The target is the 50S ribosomal protein L25 from Actinomycetes, and the binder is a minibinder of 70 residues.

Target sequence: MSEEIKLVVQQRTEFGKGAARRARRAGKIPAVLYGHGTEPKHLSLPAIEFARVIREHGRNAVLTLDIEGDKPQLALTKSIQVHPLKNYIEHVDLLLGQRGERVGGKGPGPF

Starting binder sequence: SEVEEKFEELIARFRREGEDDEALWRLMVAYIEEVEEELGGEGEEAEEEIDDLYALAMRYMWLLIVLPEQ

The two are predicted to dock like this:
């Protein structure tokens, strides 16, 4: 039985050293959500909840992003970037999914 | 280091008490805030030291959650 994997996220409107510090203190990971032909959306992910998703469902799970101030979006984790020296998660790339699609992401594959 | 020992102590307490990992994160943050107050927050070097502590805490949380105790 497939369960919806929901992640409440916030849009990022501030950047730079001070904003990054405040985000890390709040337990957030910077992320970008993009899709074919759409404008990139810059998000903050709850790091601990995201880690649970990775543990329980793996990196290939389809996420329902509950974006504060916007409509929910389906997303796939494209990449997780780790700082090479300090070993913390620096950034996450998310690919926009579409409702009604049943293949693992919109890969070209046998479809 | 003394900070690493503190974080390991908090993790051990978390495991004994069965609290959620968000509570553990808040305890780590509270400790870092105490360290920040002691440092006085002078200049970019002090801020970078504190940033490194938050990075370290998140590293512990990530390892704890993704690679749980067997």
């Amino acid at each position: 039985m497939s369960e919806e994997i929901k992640l409440v996220v916030q849009q990022r409107t501030e950047f730079g050293k001070g904003a990054a510090r405040r985000a890390r203190r709040a337990g957030k990971i910077p992320a970008v959500l993009y899709g074919h032909g759409t404008e990139p959306k810059h998000l903050s992910l709850p790091a601990i909840e995201f880690a649970r998703v990775i543990r329980e469902h793996g990196r290939n799970a389809v996420l329902t992003l509950d974006i504060e101030g916007d409509k929910p979006q389906l997303a796939l984790t494209k990449s997780i970037q780790v700082h090479p020296l300090k070993n913390y998660i620096e950034h996450v790339d998310l690919l926009l999914g579409q409702r009604g699609e049943r293949v693992g992401g919109k890969g070209p594959g046998p479809f | 280091s003394e900070v690493e020992e503190k974080f390991e102590e908090l993790i051990a307490r978390f495991r004994r008490e069965g609290e959620d990992d968000e509570a553990l994160w808040r305890l780590m943050v509270a400790y870092i805030e105490e360290v920040e107050e002691e440092l006085g927050g002078e200049g970019e070097e002090a801020e970078e030291e504190i940033d490194d502590l938050y990075a370290l805490a998140m590293r512990y949380m990530w390892l704890l959650i993704v690679l749980p105790e067997q």

Every structure described here was computed, and every outcome reflects how favorably a structure prediction model rated that variant's interface; nothing was measured, and whether any of these designs really binds is unknown.

The first variant combined two changes in the binder, Glu22 to Lys and Asp51 to Glu. For the binder in complex with the target, the pair was predicted to be affinity-reducing, so the starting design remained the baseline. Glu22, on the binder's second helix, had rested against the target's Ile48; Lys22 instead formed a salt bridge with the target's Glu49. Asp51, on the third helix, had paired with the target's Arg24, and Glu51 reached both Arg21 and Arg24. Both new residues therefore had charge partners, and the contacts do not explain the loss. One possible reason is that Lys22 added positive charge close to the target's Arg52. The two changes were not tested apart.

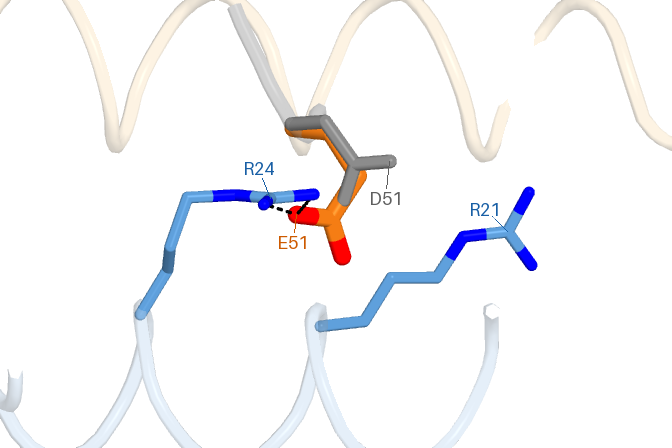
Binder Asp51 to Glu, with the old side chain in gray, the new one in orange and the target's Arg21 and Arg24 in blue. Here and below, any dashes link polar atoms that lie close in one sampled model; the text counts only contacts that most of the models share.

The next variant carried one change, Glu36 to Ala, on the binder's second helix. Mutant: Glu36 to Ala; predicted classification: affinity-enhancing. It became the new baseline. Neither Glu36 nor Ala36 held a steady contact with the target, so the gain cannot be read from this position directly. The one difference seen elsewhere was a salt bridge between the binder's Asp51 and the target's Arg25. Removing a negative charge from the binder may have shifted its overall balance, but the contacts do not settle the matter.

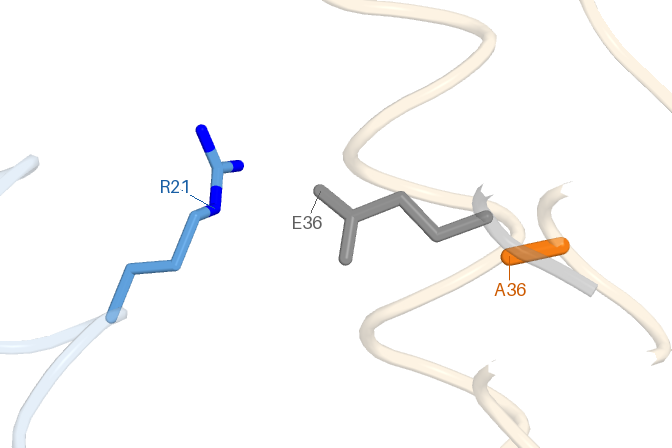
Binder Glu36 to Ala, shown with the target's Arg21.

Trp62 to Tyr came next, on the binder's third helix. The effect of this change on binding was predicted to be strongly detrimental, and the baseline was kept. Trp62 had filled a greasy pocket formed by the target's Phe50, Ala51, Ile54 and Ile89. Tyr62 kept only Ala51 and Ile89. Elsewhere, the binder's Glu22 lost its contact with Ile48 and its salt bridge with Arg52, and Asp51 lost its salt bridge with Arg24, while Met58 gained a contact with Tyr88. The likely reason is that tyrosine, smaller and more polar than tryptophan, covered less of this nonpolar surface.

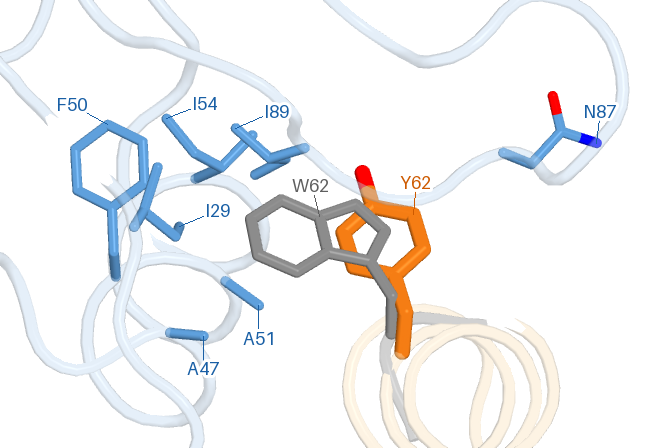
Binder Trp62 to Tyr, shown with the target's Ile29, Ala47, Phe50, Ala51, Ile54, Asn87 and Ile89.

The following variant changed Val66 to Glu, near the end of the third helix. Effect on affinity, as predicted: detrimental, and by a large margin. The baseline stood. Val66 had sat against the target's Ala51, a small nonpolar contact. Glu66 gave that up and made only marginal contact with the target's Arg55, despite the opposite charges. The binder's Trp62 also lost Phe50, and Glu22 lost both Ile48 and Arg52; Met58 gained Ile48 and Ile65 gained Arg55. A charged side chain probably suited the nonpolar surroundings of Ala51 poorly, and no salt bridge formed to compensate.

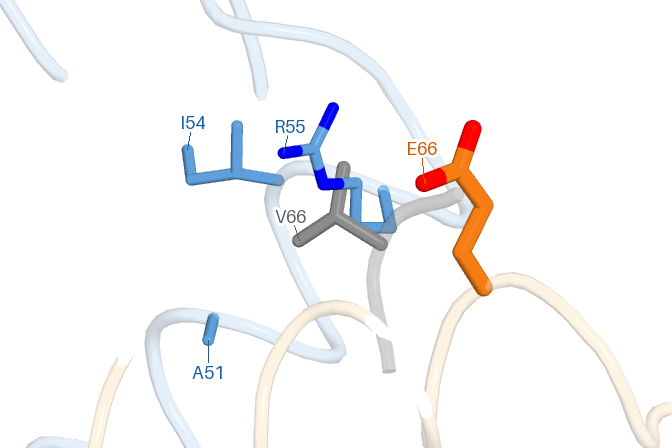
Binder Val66 to Glu, shown with the target's Ala51, Ile54 and Arg55.

Glu48 to Lys was then made, toward the start of the third helix. The change was predicted to leave the binder holding the target much less tightly, and it was not carried forward. Glu48 had only grazed the target's Arg21 and Lys86, and Lys48 had no steady contact at all. The larger differences lay nearby: the binder's Glu44 lost its salt bridge with Arg21, and Glu47 lost its packing against the same arginine. Met58 gained a contact with Gly27. The probable reason is charge, since a lysine here faced a part of the target that is already positive.

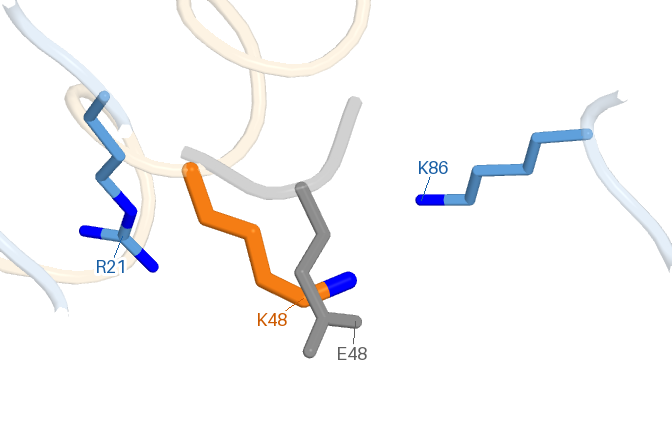
Binder Glu48 to Lys, shown with the target's Arg21 and Lys86.

Another variant paired Trp25 to Tyr, on the second helix, with Asp52 to Ser, on the third. Introduced into this binder, the pair was predicted to be a setback for binding, and the baseline did not move. Tyr25 still packed against the target's Gly27 and Ile48, just as Trp25 had. Asp52 had formed a salt bridge with the target's Lys86, whereas Ser52 only brushed against it. Serine has no charge to offer a lysine, so the lost salt bridge is a plausible cause, though the smaller ring at position 25 may have contributed too.

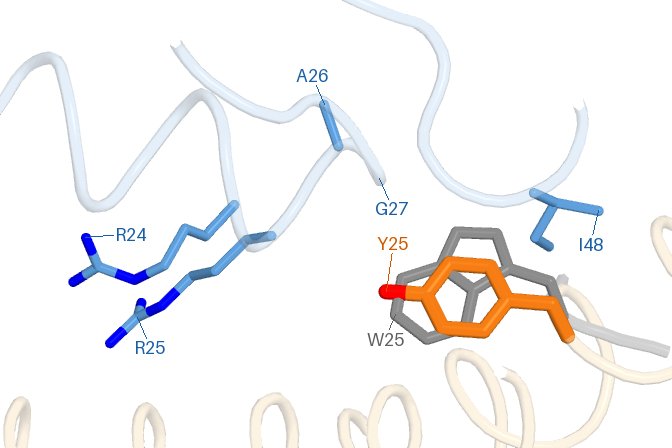
Binder Trp25 to Tyr, shown with the target's Arg24, Arg25, Ala26, Gly27 and Ile48.

Phe14 to Ala, on the first helix, was combined with Ala55 to Ile, on the third. For the binder in complex with the target, this was predicted to be an affinity-enhancing pair, and it became the new baseline. Position 14 had no steady target contact before or after. Ala55 had touched the target's Tyr88; Ile55 kept that contact and added Arg24. The binder's Glu48 now formed a salt bridge with Lys86, and the side chain of its Arg59 made a hydrogen bond to the backbone of Asn87. Against that, Glu22 lost Ile48, and Glu47 lost its contacts with Arg21 and Arg25. The larger nonpolar side chain at 55 is the more visible contributor, but the two changes were never separated.

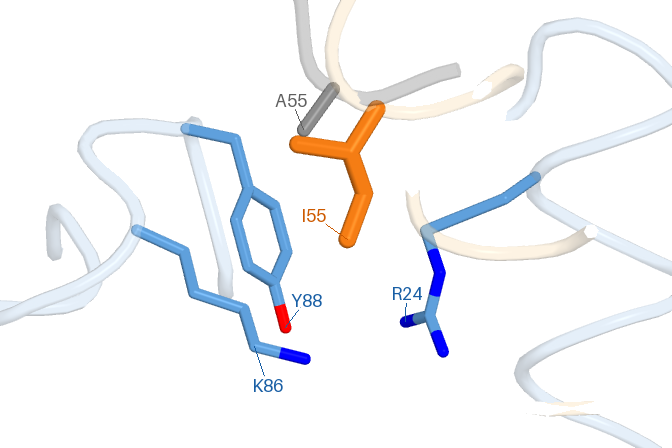
Binder Ala55 to Ile, shown with the target's Arg24, Lys86 and Tyr88.

The next pair was Glu37 to Ala, on the second helix, and Glu69 to Pro, in the loop at the binder's end. Mutant: Glu37 to Ala with Glu69 to Pro; predicted classification: affinity-neutral. The baseline was unchanged. Neither position had a steady target contact in either form. Contacts did shift elsewhere: Glu47 regained its packing on Arg21 and a hydrogen bond from its backbone to Arg25, and Ile50 touched Arg25, while Glu48 lost Lys86 and Arg59 lost its hydrogen bond to Asn87. These gains and losses may simply have balanced out.

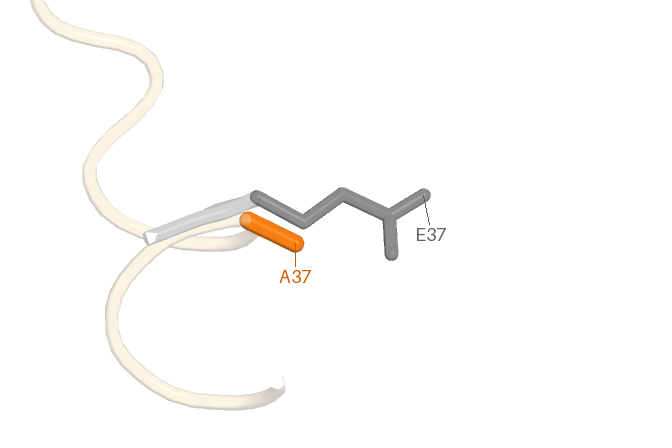
Binder Glu37 to Ala, at a position with no target residue close enough to be drawn.

Trp62 to Tyr was tried again, this time in the newer baseline. The effect of the change on binding was predicted to be neutral, and the baseline was kept. Trp62 had been packing against the target's Phe50, Ala51 and Ile89. Tyr62 kept only Ile89 but made a hydrogen bond to the target's Arg59. The binder's Glu22 regained Ile48, its Met58 moved from Ala47 to Arg24, and its own Arg59 gave up Asn87 for Lys86; the salt bridge from Glu48 to Lys86 was lost. The new polar contact may have offset the lost nonpolar ones. The same change had looked very costly earlier, so its effect appears to depend on the surrounding sequence.

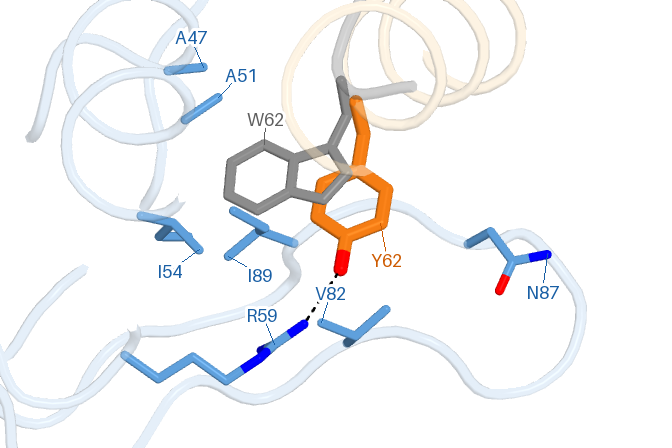
Binder Trp62 to Tyr in the later baseline, shown with the target's Ala47, Ala51, Ile54, Arg59, Val82, Asn87 and Ile89.

Tyr54 to Leu followed, on the third helix. Effect on affinity, as predicted: detrimental. The change was dropped. Both the tyrosine and the leucine packed against the target's Arg25, so the list of contacts at this position did not change. Around it, Glu48 lost its salt bridge with Lys86, Arg59 lost its hydrogen bond to Asn87, and Met58 moved from Ala47 to Arg24, while Glu47 gained Arg21. An aromatic ring can lie favorably against an arginine's charged group in a way leucine cannot, which may be why the tyrosine was preferred.

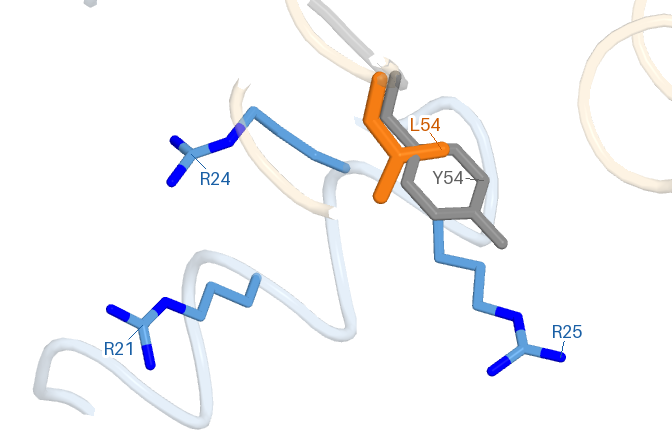
Binder Tyr54 to Leu, shown with the target's Arg21, Arg24 and Arg25.

The next variant joined Glu22 to Arg, on the second helix, with Met58 to Phe, on the third. Together they were predicted to leave the binder holding the target much less tightly, and the baseline remained. Glu22 had formed a salt bridge with the target's Arg52. Arg22 paired with Glu49 instead, but lay close to Arg52 with the same charge. Phe58 kept the contact with Ala47 that Met58 had made and added Arg24 and Gly27, so its contacts give no sign of a loss. Repulsion between Arg22 and Arg52 is the likelier problem, though the pair was not split.

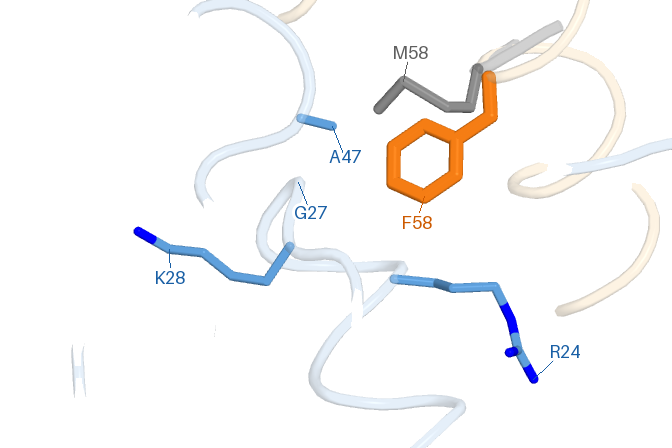
Binder Met58 to Phe, shown with the target's Arg24, Gly27, Lys28 and Ala47.

Glu48 to Lys was also repeated in the newer baseline. Introduced into this binder, the change was again predicted to be a setback for binding, and it was not kept. Glu48 now had a salt bridge with the target's Lys86 to lose, and Lys48 only skimmed Arg21. The binder's Arg59 lost its hydrogen bond to Asn87, and Trp62 lost Phe50. As before, placing a positive charge beside Arg21 and Lys86 is the probable cause.

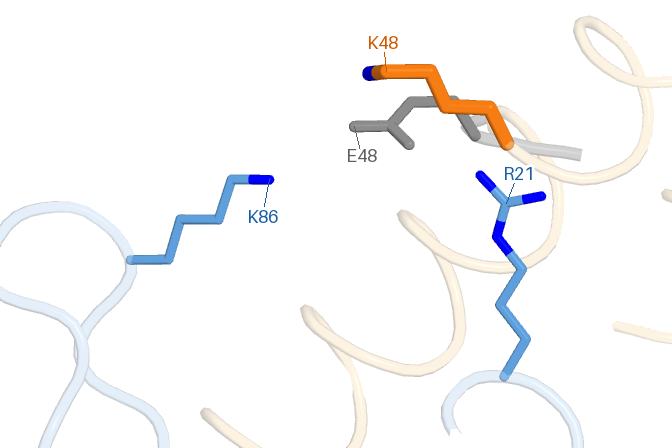
Binder Glu48 to Lys in the later baseline, shown with the target's Arg21 and Lys86.

Glu47 to Asp and Ile65 to Phe, both on the third helix, were made together. For the binder in complex with the target, this was predicted to be a strongly affinity-reducing pair, and the baseline was retained. Glu47 had only lightly touched the target's Arg21, while Ile65 had packed against Ile48, Ala51 and Arg52. In the variant, neither residue could be placed reliably, so no new contacts can be described. The bulkier phenylalanine may not have fitted where isoleucine had, but that is a guess, and the shorter acid at 47 cannot be ruled out.

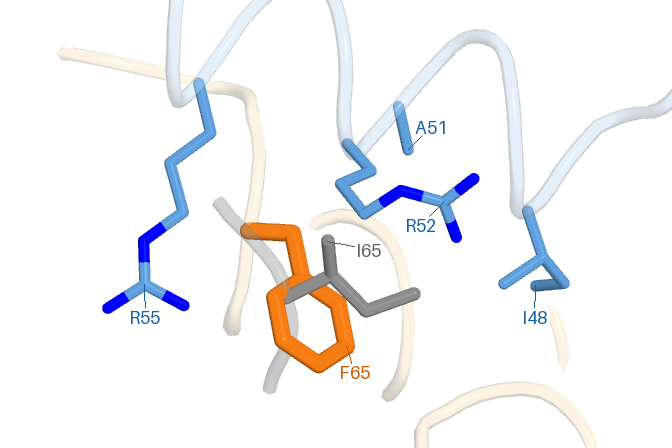
Binder Ile65 to Phe, shown with the target's Ile48, Ala51, Arg52 and Arg55.

Pro68 to Trp was next, in the loop after the third helix. Mutant: Pro68 to Trp; predicted classification: affinity-neutral. The baseline did not change. Pro68 had rested against the target's Arg55, and Trp68 had no steady contact with the target. Losing that contact without a predicted penalty suggests that it contributed little.

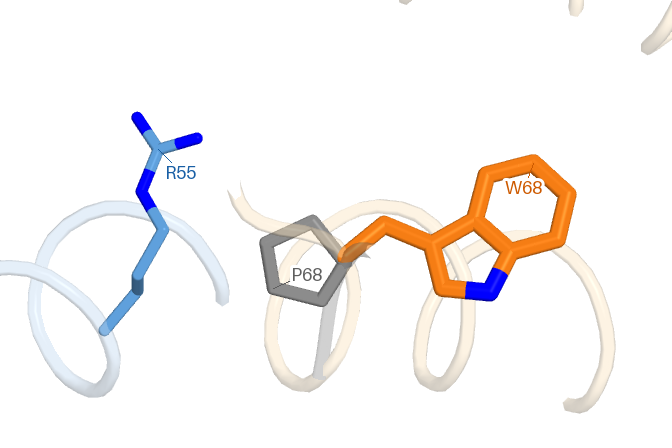
Binder Pro68 to Trp, shown with the target's Arg55.

Tyr60 to Thr was then made on the third helix. The effect of the change on binding was predicted to be favorable, and it joined the baseline. Neither Tyr60 nor Thr60 had a steady target contact. Elsewhere, Met58 exchanged Ala47 for Arg24, and Arg59 lost its hydrogen bond to Asn87. These shifts do not explain the gain, which may have come from within the binder itself.

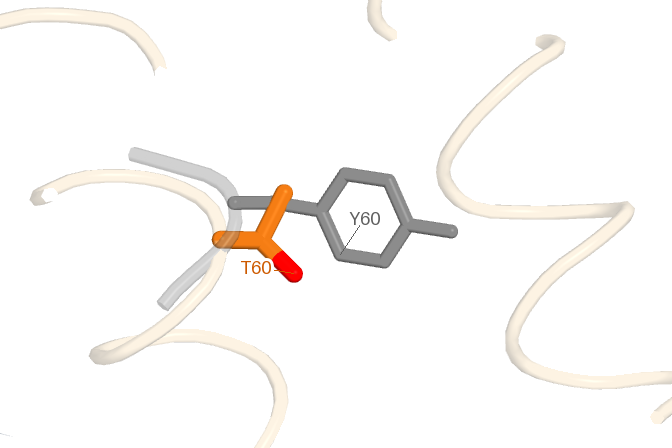
Binder Tyr60 to Thr, at a position with no target residue close enough to be drawn.

Asp52 to Arg and Ile65 to Gln were combined on the third helix. Effect on affinity, as predicted: detrimental, and by a large margin, so the baseline stayed. Asp52 had formed a salt bridge with the target's Lys86; Arg52 in the binder had no steady contact. Gln65 kept Ala51 and Arg52 and added Arg55, but lost Ile48. Trp62 also lost Phe50, and Val66 lost Ala51. Replacing an acid with a base near Lys86 and a nonpolar side chain with a polar one near Ile48 both plausibly hurt, in proportions that cannot be assigned.

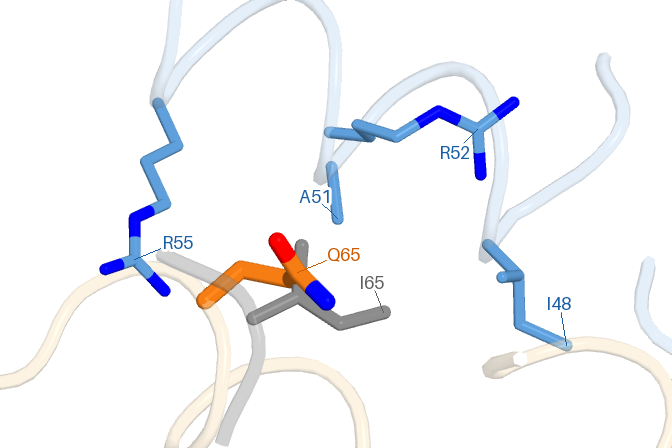
Binder Ile65 to Gln, shown with the target's Ile48, Ala51, Arg52 and Arg55.

Glu69 to Ile was made in the loop at the binder's end. The change was predicted to leave the binder holding the target just as tightly, and the baseline was kept. Neither side chain had a steady contact with the target, which fits the absence of an effect.

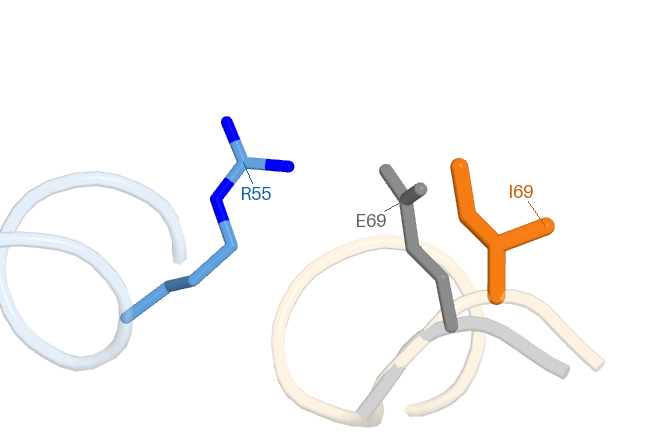
Binder Glu69 to Ile, shown with the target's Arg55.

The best design overall was therefore the one carrying Phe14 to Ala, Glu36 to Ala, Ala55 to Ile and Tyr60 to Thr. It was predicted to bind far better than the starting design.

Final binder sequence: SEVEEKFEELIARARREGEDDEALWRLMVAYIEEVAEELGGEGEEAEEEIDDLYILAMRTMWLLIVLPEQ

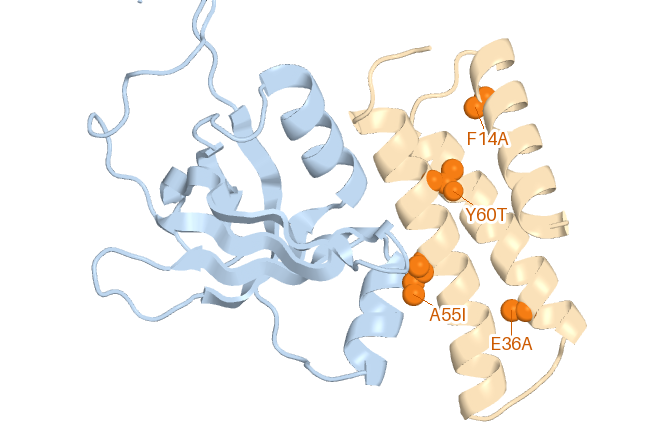
The whole final complex, with the target in pale blue, the binder in pale orange and the side chains that differ from the start as orange spheres.

The predictions favored a binder whose third helix offers this target two kinds of surface. Its first part should be acidic. In the final model, Glu44, Glu47, Asp51 and Asp52 paired with the target's Lys17, Arg21, Arg24, Arg25 and Lys86. Glu48 belongs with them, since lysine there was predicted to be harmful in both baselines. Asp52 also looked worth keeping, although serine and arginine were tried there only alongside other changes.

Further along, the helix should turn nonpolar. Trp62, Ile65 and Val66 covered the target's Ile48, Phe50, Ala51, Ile54 and Ile89. Glutamate at 66 was clearly disfavored. Isoleucine at 65 was the safest choice seen, although phenylalanine and glutamine were each tested with a partner. Tryptophan at 62 was never improved on, but tyrosine cost a great deal in one baseline and nothing evident in the other.

Between these regions, an aromatic residue at 54 was favored over leucine against Arg25, and isoleucine at 55 came with a gain shared with Phe14 to Ala. On the second helix, Glu22 suited the neighborhood of Arg52, and both variants with a basic residue there were predicted to be worse, each with a second change present. Trp25 covered Gly27 and Ile48, but its own importance was not isolated.

What to avoid, then, is positive charge facing the target's arginines and lysines, and charge placed against its nonpolar helix surface. Positions 68 and 69 at the binder's end looked tolerant. The gains at 36 and 60 came without direct contacts, a reminder that residues away from the interface can also matter to the prediction.